The binder covers a nonpolar patch on the helices of its target, with charged and polar side chains around the rim and a stretch of loop near the target's C terminus. The target is a four-helix bundle protein from the Patescibacteria group, possibly one domain of the full protein. The binder is a helical miniprotein of 92 residues.

Target sequence: MTKDKWHKMSLAQQMGNIGSEVYRLINSKEKGDSKSAQSSFIRALELIDLTIEDKRWKGRLFEILRLREIICNFYLDKNVYNVSVENLNKYFIPFALISNQRILQ

Starting binder sequence: MKEYIKKFKKILEKLLELFEGKNPEMSMLTEVILEELEEVENLSSKNSEKEIKAQIKFLMENLIIFLKQYKSEEGNKKIDELIKELEELKKE

Folding the sequences together gives this model.
């Protein structure tokens, strides 16, 4: 995913794609597939960092930094934020729904 | 149409004030809906008013569903008021 292509996506699309990688991370950890979990973790952080760099959201998305920490702590098996797997999965559902329901363009 | 969008933005701003610093999940959802609404506004010249309003109503429907799923016992009165405002605005 190139920076230019990512920064043309809506916030809903960016969050939906991040959610797809986090879903893959969760499933890989549950299966004990550490290679797939690491790959999904790295991709999720790369996408989150691209969203942080998106000038359209500058100064407005401080929650994305907390999300980044939650994903890191989840991957490292640290429970600093006390976020369950169920809640982490549920977090991303609305963004996919909003992204998929756009009827314009 | 500009007044319709302005009314929805005002409700979103009130929700952001309620959630910001207290509920990161609902804060992010509110920001995403606000950004989507601004994109719809930017597309108004390329689309019919009927299409623009339909998209705005889909955003309202989704927001209402997620607000109803989210409830805390304290502060629910203000959220319930905003849900009613959204439902009334959606009928316009």
């Amino acid at each position: 995913m190139t920076k230019d292509k990512w920064h043309k996506m809506s916030l809903a699309q960016q969050m939906g794609n991040i959610g797809s990688e986090v879903y893959r991370l969760i499933n890989s950890k549950e299966k004990g597939d550490s290679k797939s979990a690491q790959s999904s973790f790295i991709r999720a952080l790369e996408l989150i960092d691209l969203t942080i760099e998106d000038k359209r959201w500058k100064g407005r998305l401080f929650e994305i930094l907390r999300l980044r920490e939650i994903i890191c702590n989840f991957y490292l098996d640290k429970n600093v934020y006390n976020v369950s797997v169920e809640n982490l999965n549920k977090y991303f559902i609305p963004f996919a729904l909003i992204s998929n329901q756009r009827i314009l363009q | 149409m500009k007044e319709y969008i302005k009314k929805f933005k005002k409700i979103l701003e009130k929700l952001l004030e309620l959630f910001e610093g207290k509920n990161p999940e609902m804060s992010m959802l509110t920001e995403v809906i606000l950004e989507e609404l601004e994109e719809v506004e930017n597309l108004s010249s390329k689309n019919s008013e009927k299409e623009i309003k339909a998209q705005i109503k889909f955003l309202m429907e989704n927001l209402i569903i997620f607000l109803k799923q989210y409830k805390s016992e304290e502060g629910n009165k203000k959220i319930d008021e905003l849900i009613k405002e959204l439902e009334e605005l959606k009928k316009e």

Every effect below comes from a model's scoring of a predicted interface, so structures and outcomes alike are computed, not measured. At the start, binder helix 2 supplies most of the contacts and helix 3 adds a few. All mutations are in the binder, and each mutant is made from and compared with the running best, initially the starting design.

Val32Ala is predicted to bind better. Valine, in helix 2, lies against target Leu11, Ala12, Phe95 and Ile98, and alanine keeps all but Ile98. Elsewhere, binder Glu20 and Glu25 gain salt bridges to target Arg60 and Arg66, respectively, while Glu35 loses its bridge to Arg60 and some nonpolar contacts shift. The smaller side chain may let the helix settle more comfortably on a crowded patch. This mutant becomes the running best.

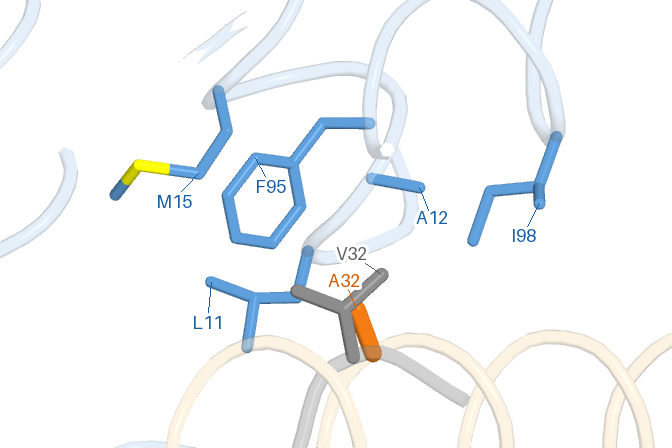
Val32Ala beside target Leu11, Ala12, Phe95 and Ile98, with the old side chain in gray, the new one in orange and target residues in blue. Each close-up shows one of several predicted models, with close polar atoms joined by dashes; some don't hold up in repeat predictions, and the text doesn't count them.

Glu25His is superior by the score. The glutamate, early in helix 2, touches target Tyr91 and pairs with Arg66. Histidine gives up that salt bridge but hydrogen-bonds to the Tyr91 backbone and rests against both Tyr91 and Phe95. Binder Met28 also regains contact with target Phe95. A ring that can donate a hydrogen bond appears to suit this aromatic edge better than a carboxylate does. His25 is carried forward.

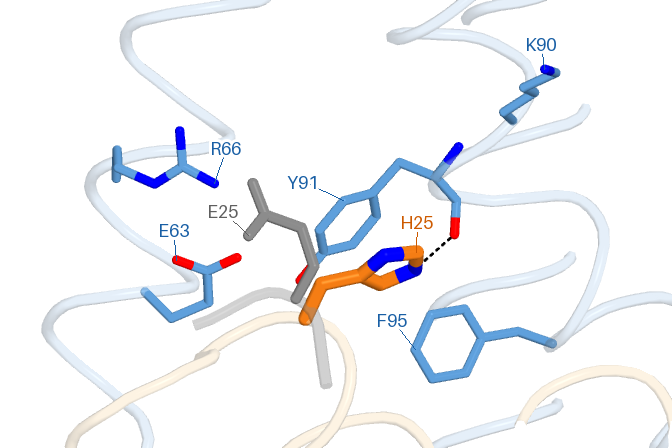
Glu25His with target Arg66, Tyr91 and Phe95.

Lys46Thr + Asn47Ile leaves predicted binding about the same. Lys46, in helix 2, has no steady partner, and threonine only grazes target Leu104. In the following binder loop, Asn47 lies against target Leu104, whereas isoleucine merely brushes Ile103. Neither new side chain engages firmly, which may explain why the added nonpolar surface brings no benefit. The running best is unchanged.

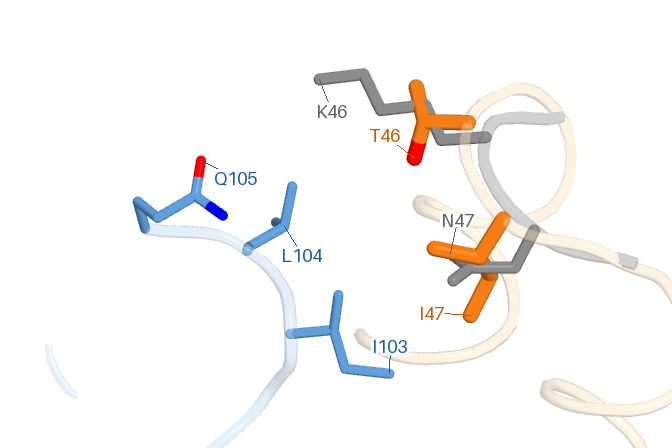
Lys46Thr + Asn47Ile near target Ile103, Leu104 and Gln105.

Leu16Gln + Ala32Ser is a poorer predicted binder. Position 16, in helix 1, makes only glancing contact with target Arg60 as either residue. Serine at 32 keeps target Phe95 but loses Leu11 and Ala12, and binder Phe58 and Asn62 lose target Ile98. A hydroxyl is plausibly unwelcome on this nonpolar patch, although replacing Leu16 could also disturb the binder's fold. The two effects cannot be separated, and neither mutation is kept.

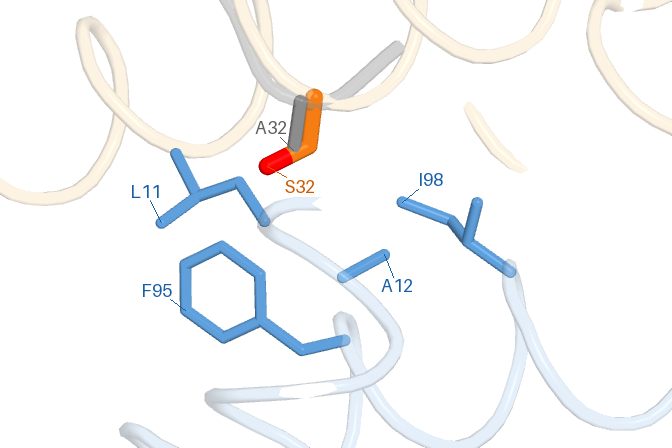
Ala32Ser with target Leu11, Ala12, Phe95 and Ile98.

With Ala32His, the predicted effect is strongly negative. Alanine fits against target Leu11, Ala12 and Phe95, but with histidine the model cannot place the binder with confidence, so no new contacts can be described. Together with the valine and serine results, this suggests a tight, nonpolar site with room for little more than a methyl group. Ala32 stays.

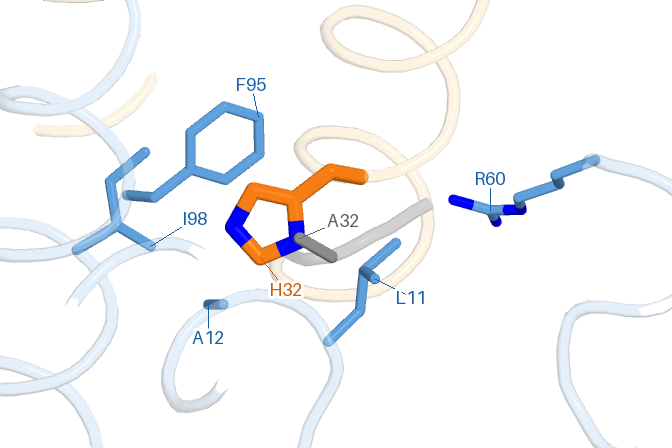
Ala32His with target Leu11, Ala12, Phe95 and Ile98.

Leu29Ala + Phe66Ala is far less likely to bind, by the model. Leu29 in helix 2 covers target Pro94 and Phe95, and Phe66 in helix 3 covers Pro94 and Ile98. After truncation, Ala29 retains only Phe95 and Ala66 scarcely reaches Pro94. Binder Phe58 and Asn62 also lose target Ile98. The likely cause is lost hydrophobic coverage around target Pro94, though the share due to each mutation is unknown. Both original residues are retained.

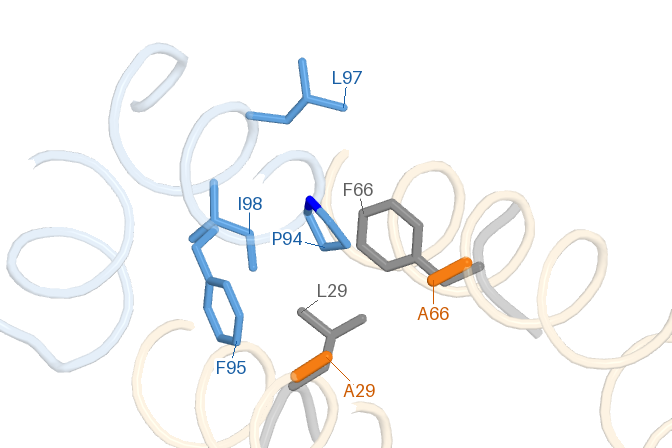
Leu29Ala + Phe66Ala with target Pro94, Phe95, Leu97 and Ile98.

Glu88Lys is about level with the running best by the score. This helix 4 position has no lasting contact with the target as either glutamate or lysine, so the charge reversal presumably lies too far from the interface to matter. It is not adopted.

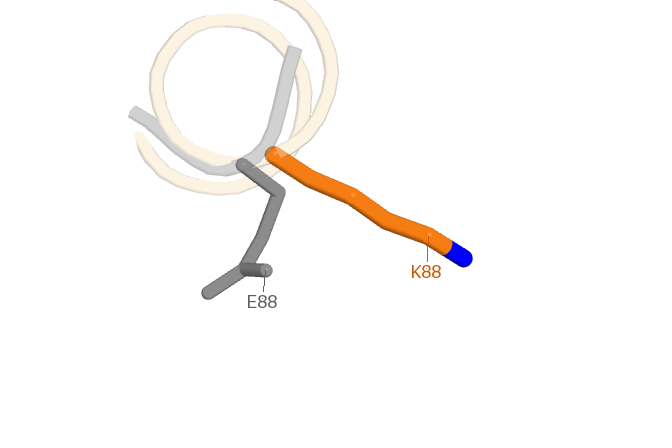
Glu88Lys, with no target residue close enough to be drawn.

Glu36Gln + Gln55His is predicted to bind worse. Glu36, in helix 2, hydrogen-bonds to target Ser10, touches Ala12 and forms a salt bridge with Arg102. Glutamine trades these for a side-chain contact and a backbone hydrogen bond with target Ile98. In helix 3, histidine at 55 still touches target Ile103 and Leu104 but lacks the glutamine's hydrogen bond to the Ile103 backbone. Either the lost charge pair or the lost hydrogen bonds could be responsible, and the mutant is set aside.

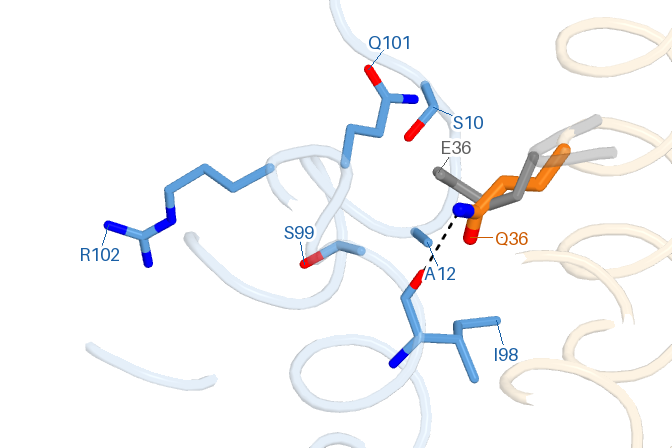
Glu36Gln with target Ser10, Ala12, Ile98 and Arg102.

For Gln55Arg + Phe58Tyr, the predicted effect is positive. Arginine replaces the single hydrogen bond to the target Ile103 backbone with bonds to the backbone of Ile98 and Asn100. It lies along target Gln101, Arg102 and Ile103, despite the like charge of Arg102. Nearby in helix 3, Phe58 touches target Ile98 and Gln101, whereas tyrosine hydrogen-bonds to the Leu97 backbone and contacts Leu97, Asn100 and Gln101. Binder Leu43, Leu59 and Phe66 pick up target Ile103, Ile98 and Leu97, respectively, as several contacts with Leu104 disappear.

Backbone carbonyls are typically exposed where a helix ends, as the target's does here, and both new side chains can donate hydrogen bonds to them. That may explain the gain, which belongs to the pair. Both mutations enter the running best.

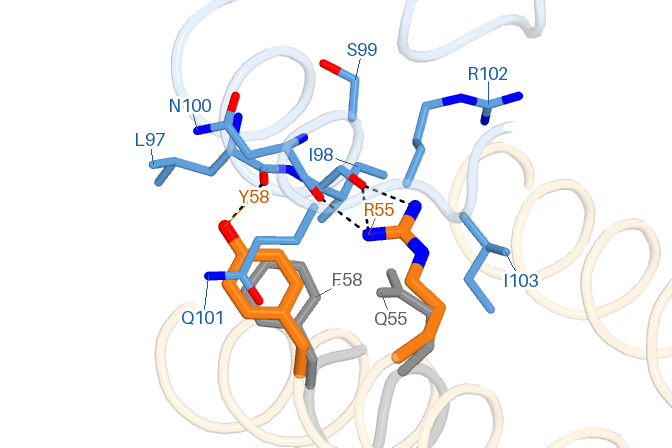
Gln55Arg + Phe58Tyr with target Leu97, Ile98 and the loop from Asn100 to Ile103.

Glu20Asp + Arg55Lys is inferior by the score. Aspartate, in the binder loop before helix 2, preserves the salt bridge to target Arg60. Lysine keeps the backbone hydrogen bonds to target Ile98 and Asn100, but touches Leu104 instead of Gln101, Arg102 and Ile103. Binder Leu43 also loses target Ile103 and Gln105. The contacts point toward position 55, although this mutant alone cannot assign the loss. Neither mutation is carried forward.

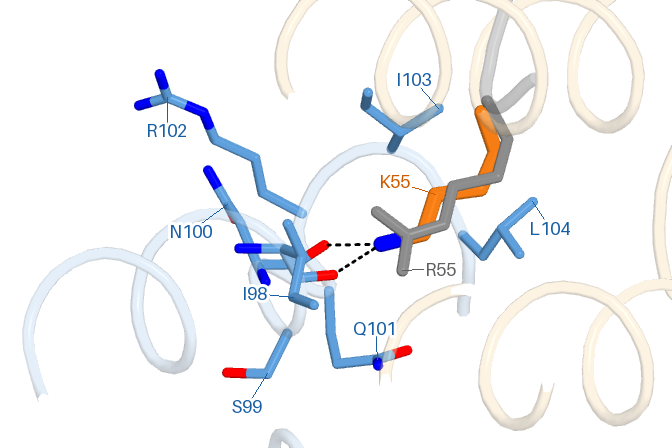
Arg55Lys with target Ile98 and the loop from Asn100 to Leu104.

Asn62Val is less likely to bind, by the model. Asparagine, in helix 3, sits at the fringe of target Leu97 and Ile98, and valine adds only a faint contact with Pro94. Meanwhile, binder Arg55 loses its hydrogen bond to the target Asn100 backbone, Tyr58 loses Asn100, and Leu43 loses Ile103. The branched side chain may shift helix 3 against the target loop, but its own contacts do not explain the result. Asn62 remains.

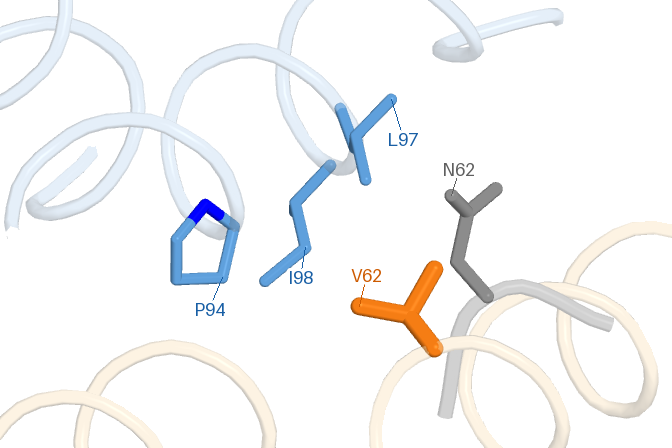
Asn62Val near target Pro94, Leu97 and Ile98.

Arg55Lys on its own is a poorer predicted binder. Here lysine only brushes target Asn100, without arginine's backbone hydrogen bonds or its contacts from Gln101 to Ile103. Binder Glu36 and Glu39 lose their salt bridges to target Arg102, and Leu43 loses Ile103. Positive charge alone is therefore insufficient. Both lysine mutants lose contact with the same stretch of target loop, suggesting that the broad, flat guanidinium group helps hold it in place. Arg55 is retained.

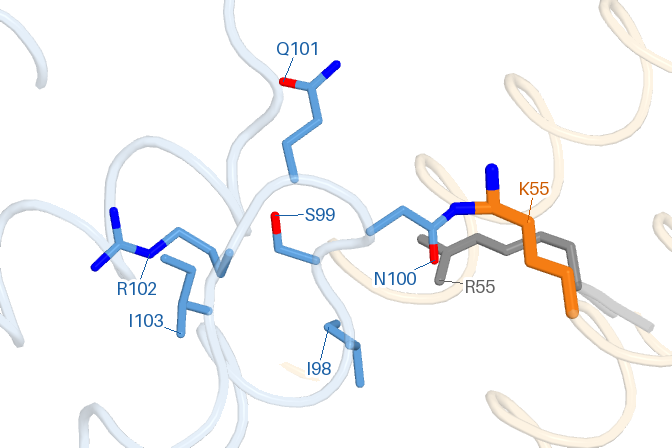
Arg55Lys with target Ile98, Asn100, Gln101, Arg102 and Ile103.

Glu31Asp has no clear predicted effect. Glutamate, in helix 2, both leans on target Arg60 and forms a salt bridge with it, and the shorter aspartate keeps only the bridge. The charge pair seems to tolerate either length. The running best keeps Glu31.

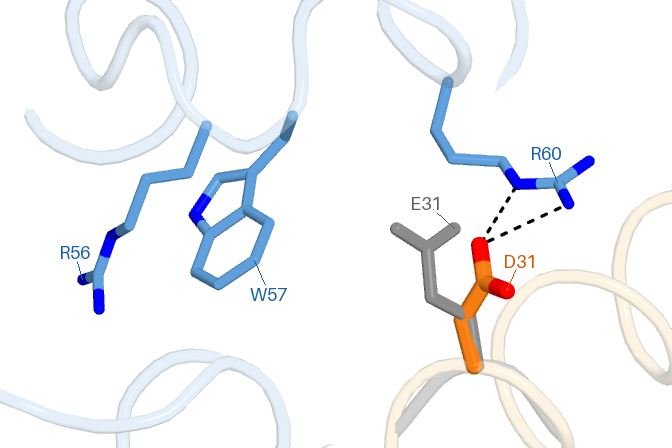
Glu31Asp with target Arg56, Trp57 and Arg60.

Glu20His + Leu43Ser is predicted to bind worse. Histidine at 20 forfeits the salt bridge to target Arg60 and finds no stable partner. Serine at 43, late in helix 2, loses the leucine's contacts with target Ile103 and Gln105. A new hydrogen bond from binder Ser27 to target Arg60 evidently does not compensate. Each mutation removes an interaction, at opposite ends of the interface, so either could contribute. The mutant is dropped.

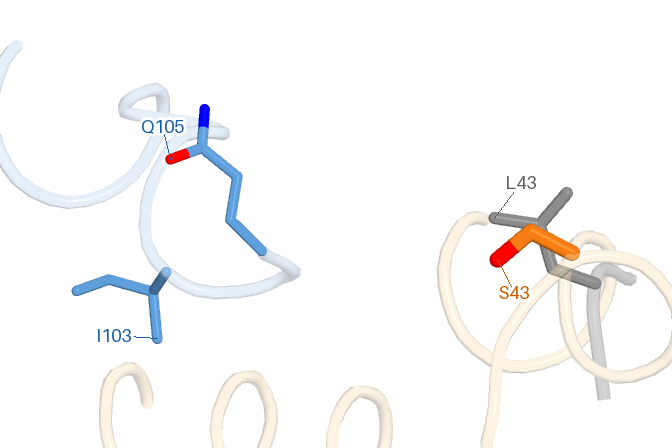
Leu43Ser with target Ile103 and Gln105.

Glu20Asp + Leu29Val is about as likely to bind as the running best, by the model. Aspartate again pairs with target Arg60, and valine reaches target Pro94 and Phe95 as leucine does. Both conservative changes preserve the local chemistry, which is consistent with the neutral outcome. Neither is adopted.

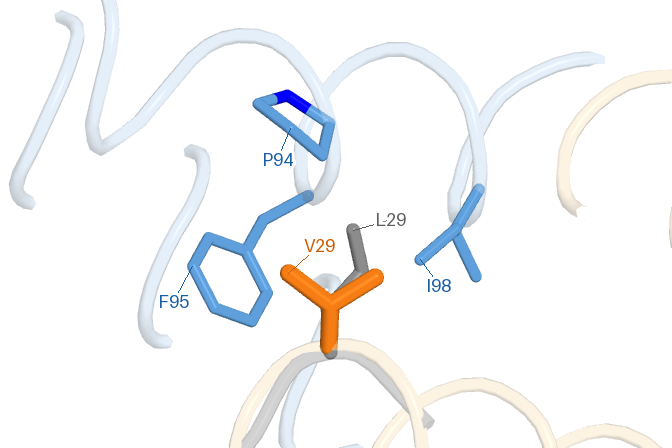
Leu29Val with target Pro94, Phe95 and Ile98.

With Val40Ile, the predicted effect is negative. Neither side chain at this helix 2 position makes a persistent target contact. However, binder Leu43 and Arg55 both lose target Ile103, and Arg55 loses its hydrogen bond to the Asn100 backbone. The extra bulk may act indirectly on these neighbors, but the contacts do not show how. Val40 stays.

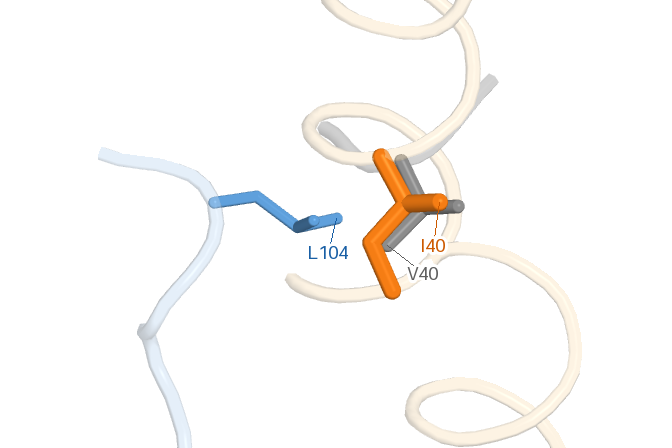
Val40Ile near target Leu104.

The overall best design carries Glu25His + Val32Ala + Gln55Arg + Phe58Tyr. It is far superior to the starting design by the score, and its interface is predicted with confidence.

Final binder sequence: MKEYIKKFKKILEKLLELFEGKNPHMSMLTEAILEELEEVENLSSKNSEKEIKARIKYLMENLIIFLKQYKSEEGNKKIDELIKELEELKKE

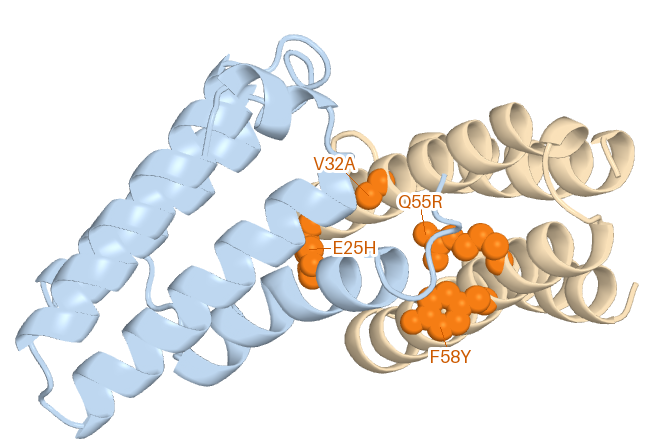
The final complex, with the target in pale blue, the binder in pale orange and the side chains that differ from the start as orange spheres.

At the center of this interface, the predictions favor close nonpolar packing. Binder position 32 does best as alanine, against target Leu11, Ala12 and Phe95. Around it, binder Met28 spans target Leu11, Met15, Ile64 and Phe95, while Leu29, Ile33, Leu59 and Phe66 together cover target Pro94, Phe95, Leu97 and Ile98. Valine appears acceptable at 29.

At the edges, the predictions favor side chains that hydrogen-bond to the target backbone: His25 to target Tyr91, and the pairing of Arg55, bonded to target Ile98 and Asn100, with Tyr58, bonded to target Leu97. Binder Leu43 adds nonpolar contact with target Ile103. Acidic binder residues meet the target's arginines, with positions 20 and 31 at Arg60, 35 at Arg56, and 36 and 39 at Arg102. Aspartate seems to serve as well as glutamate at 20 and 31.

The predictions argue against bulk at binder position 32, truncating 29 and 66 together, lysine at 55, valine at 62 and isoleucine at 40. With less certainty, because these changes come only in pairs, they also disfavor serine at 32 or 43 and removing the negative charge at 20 or 36.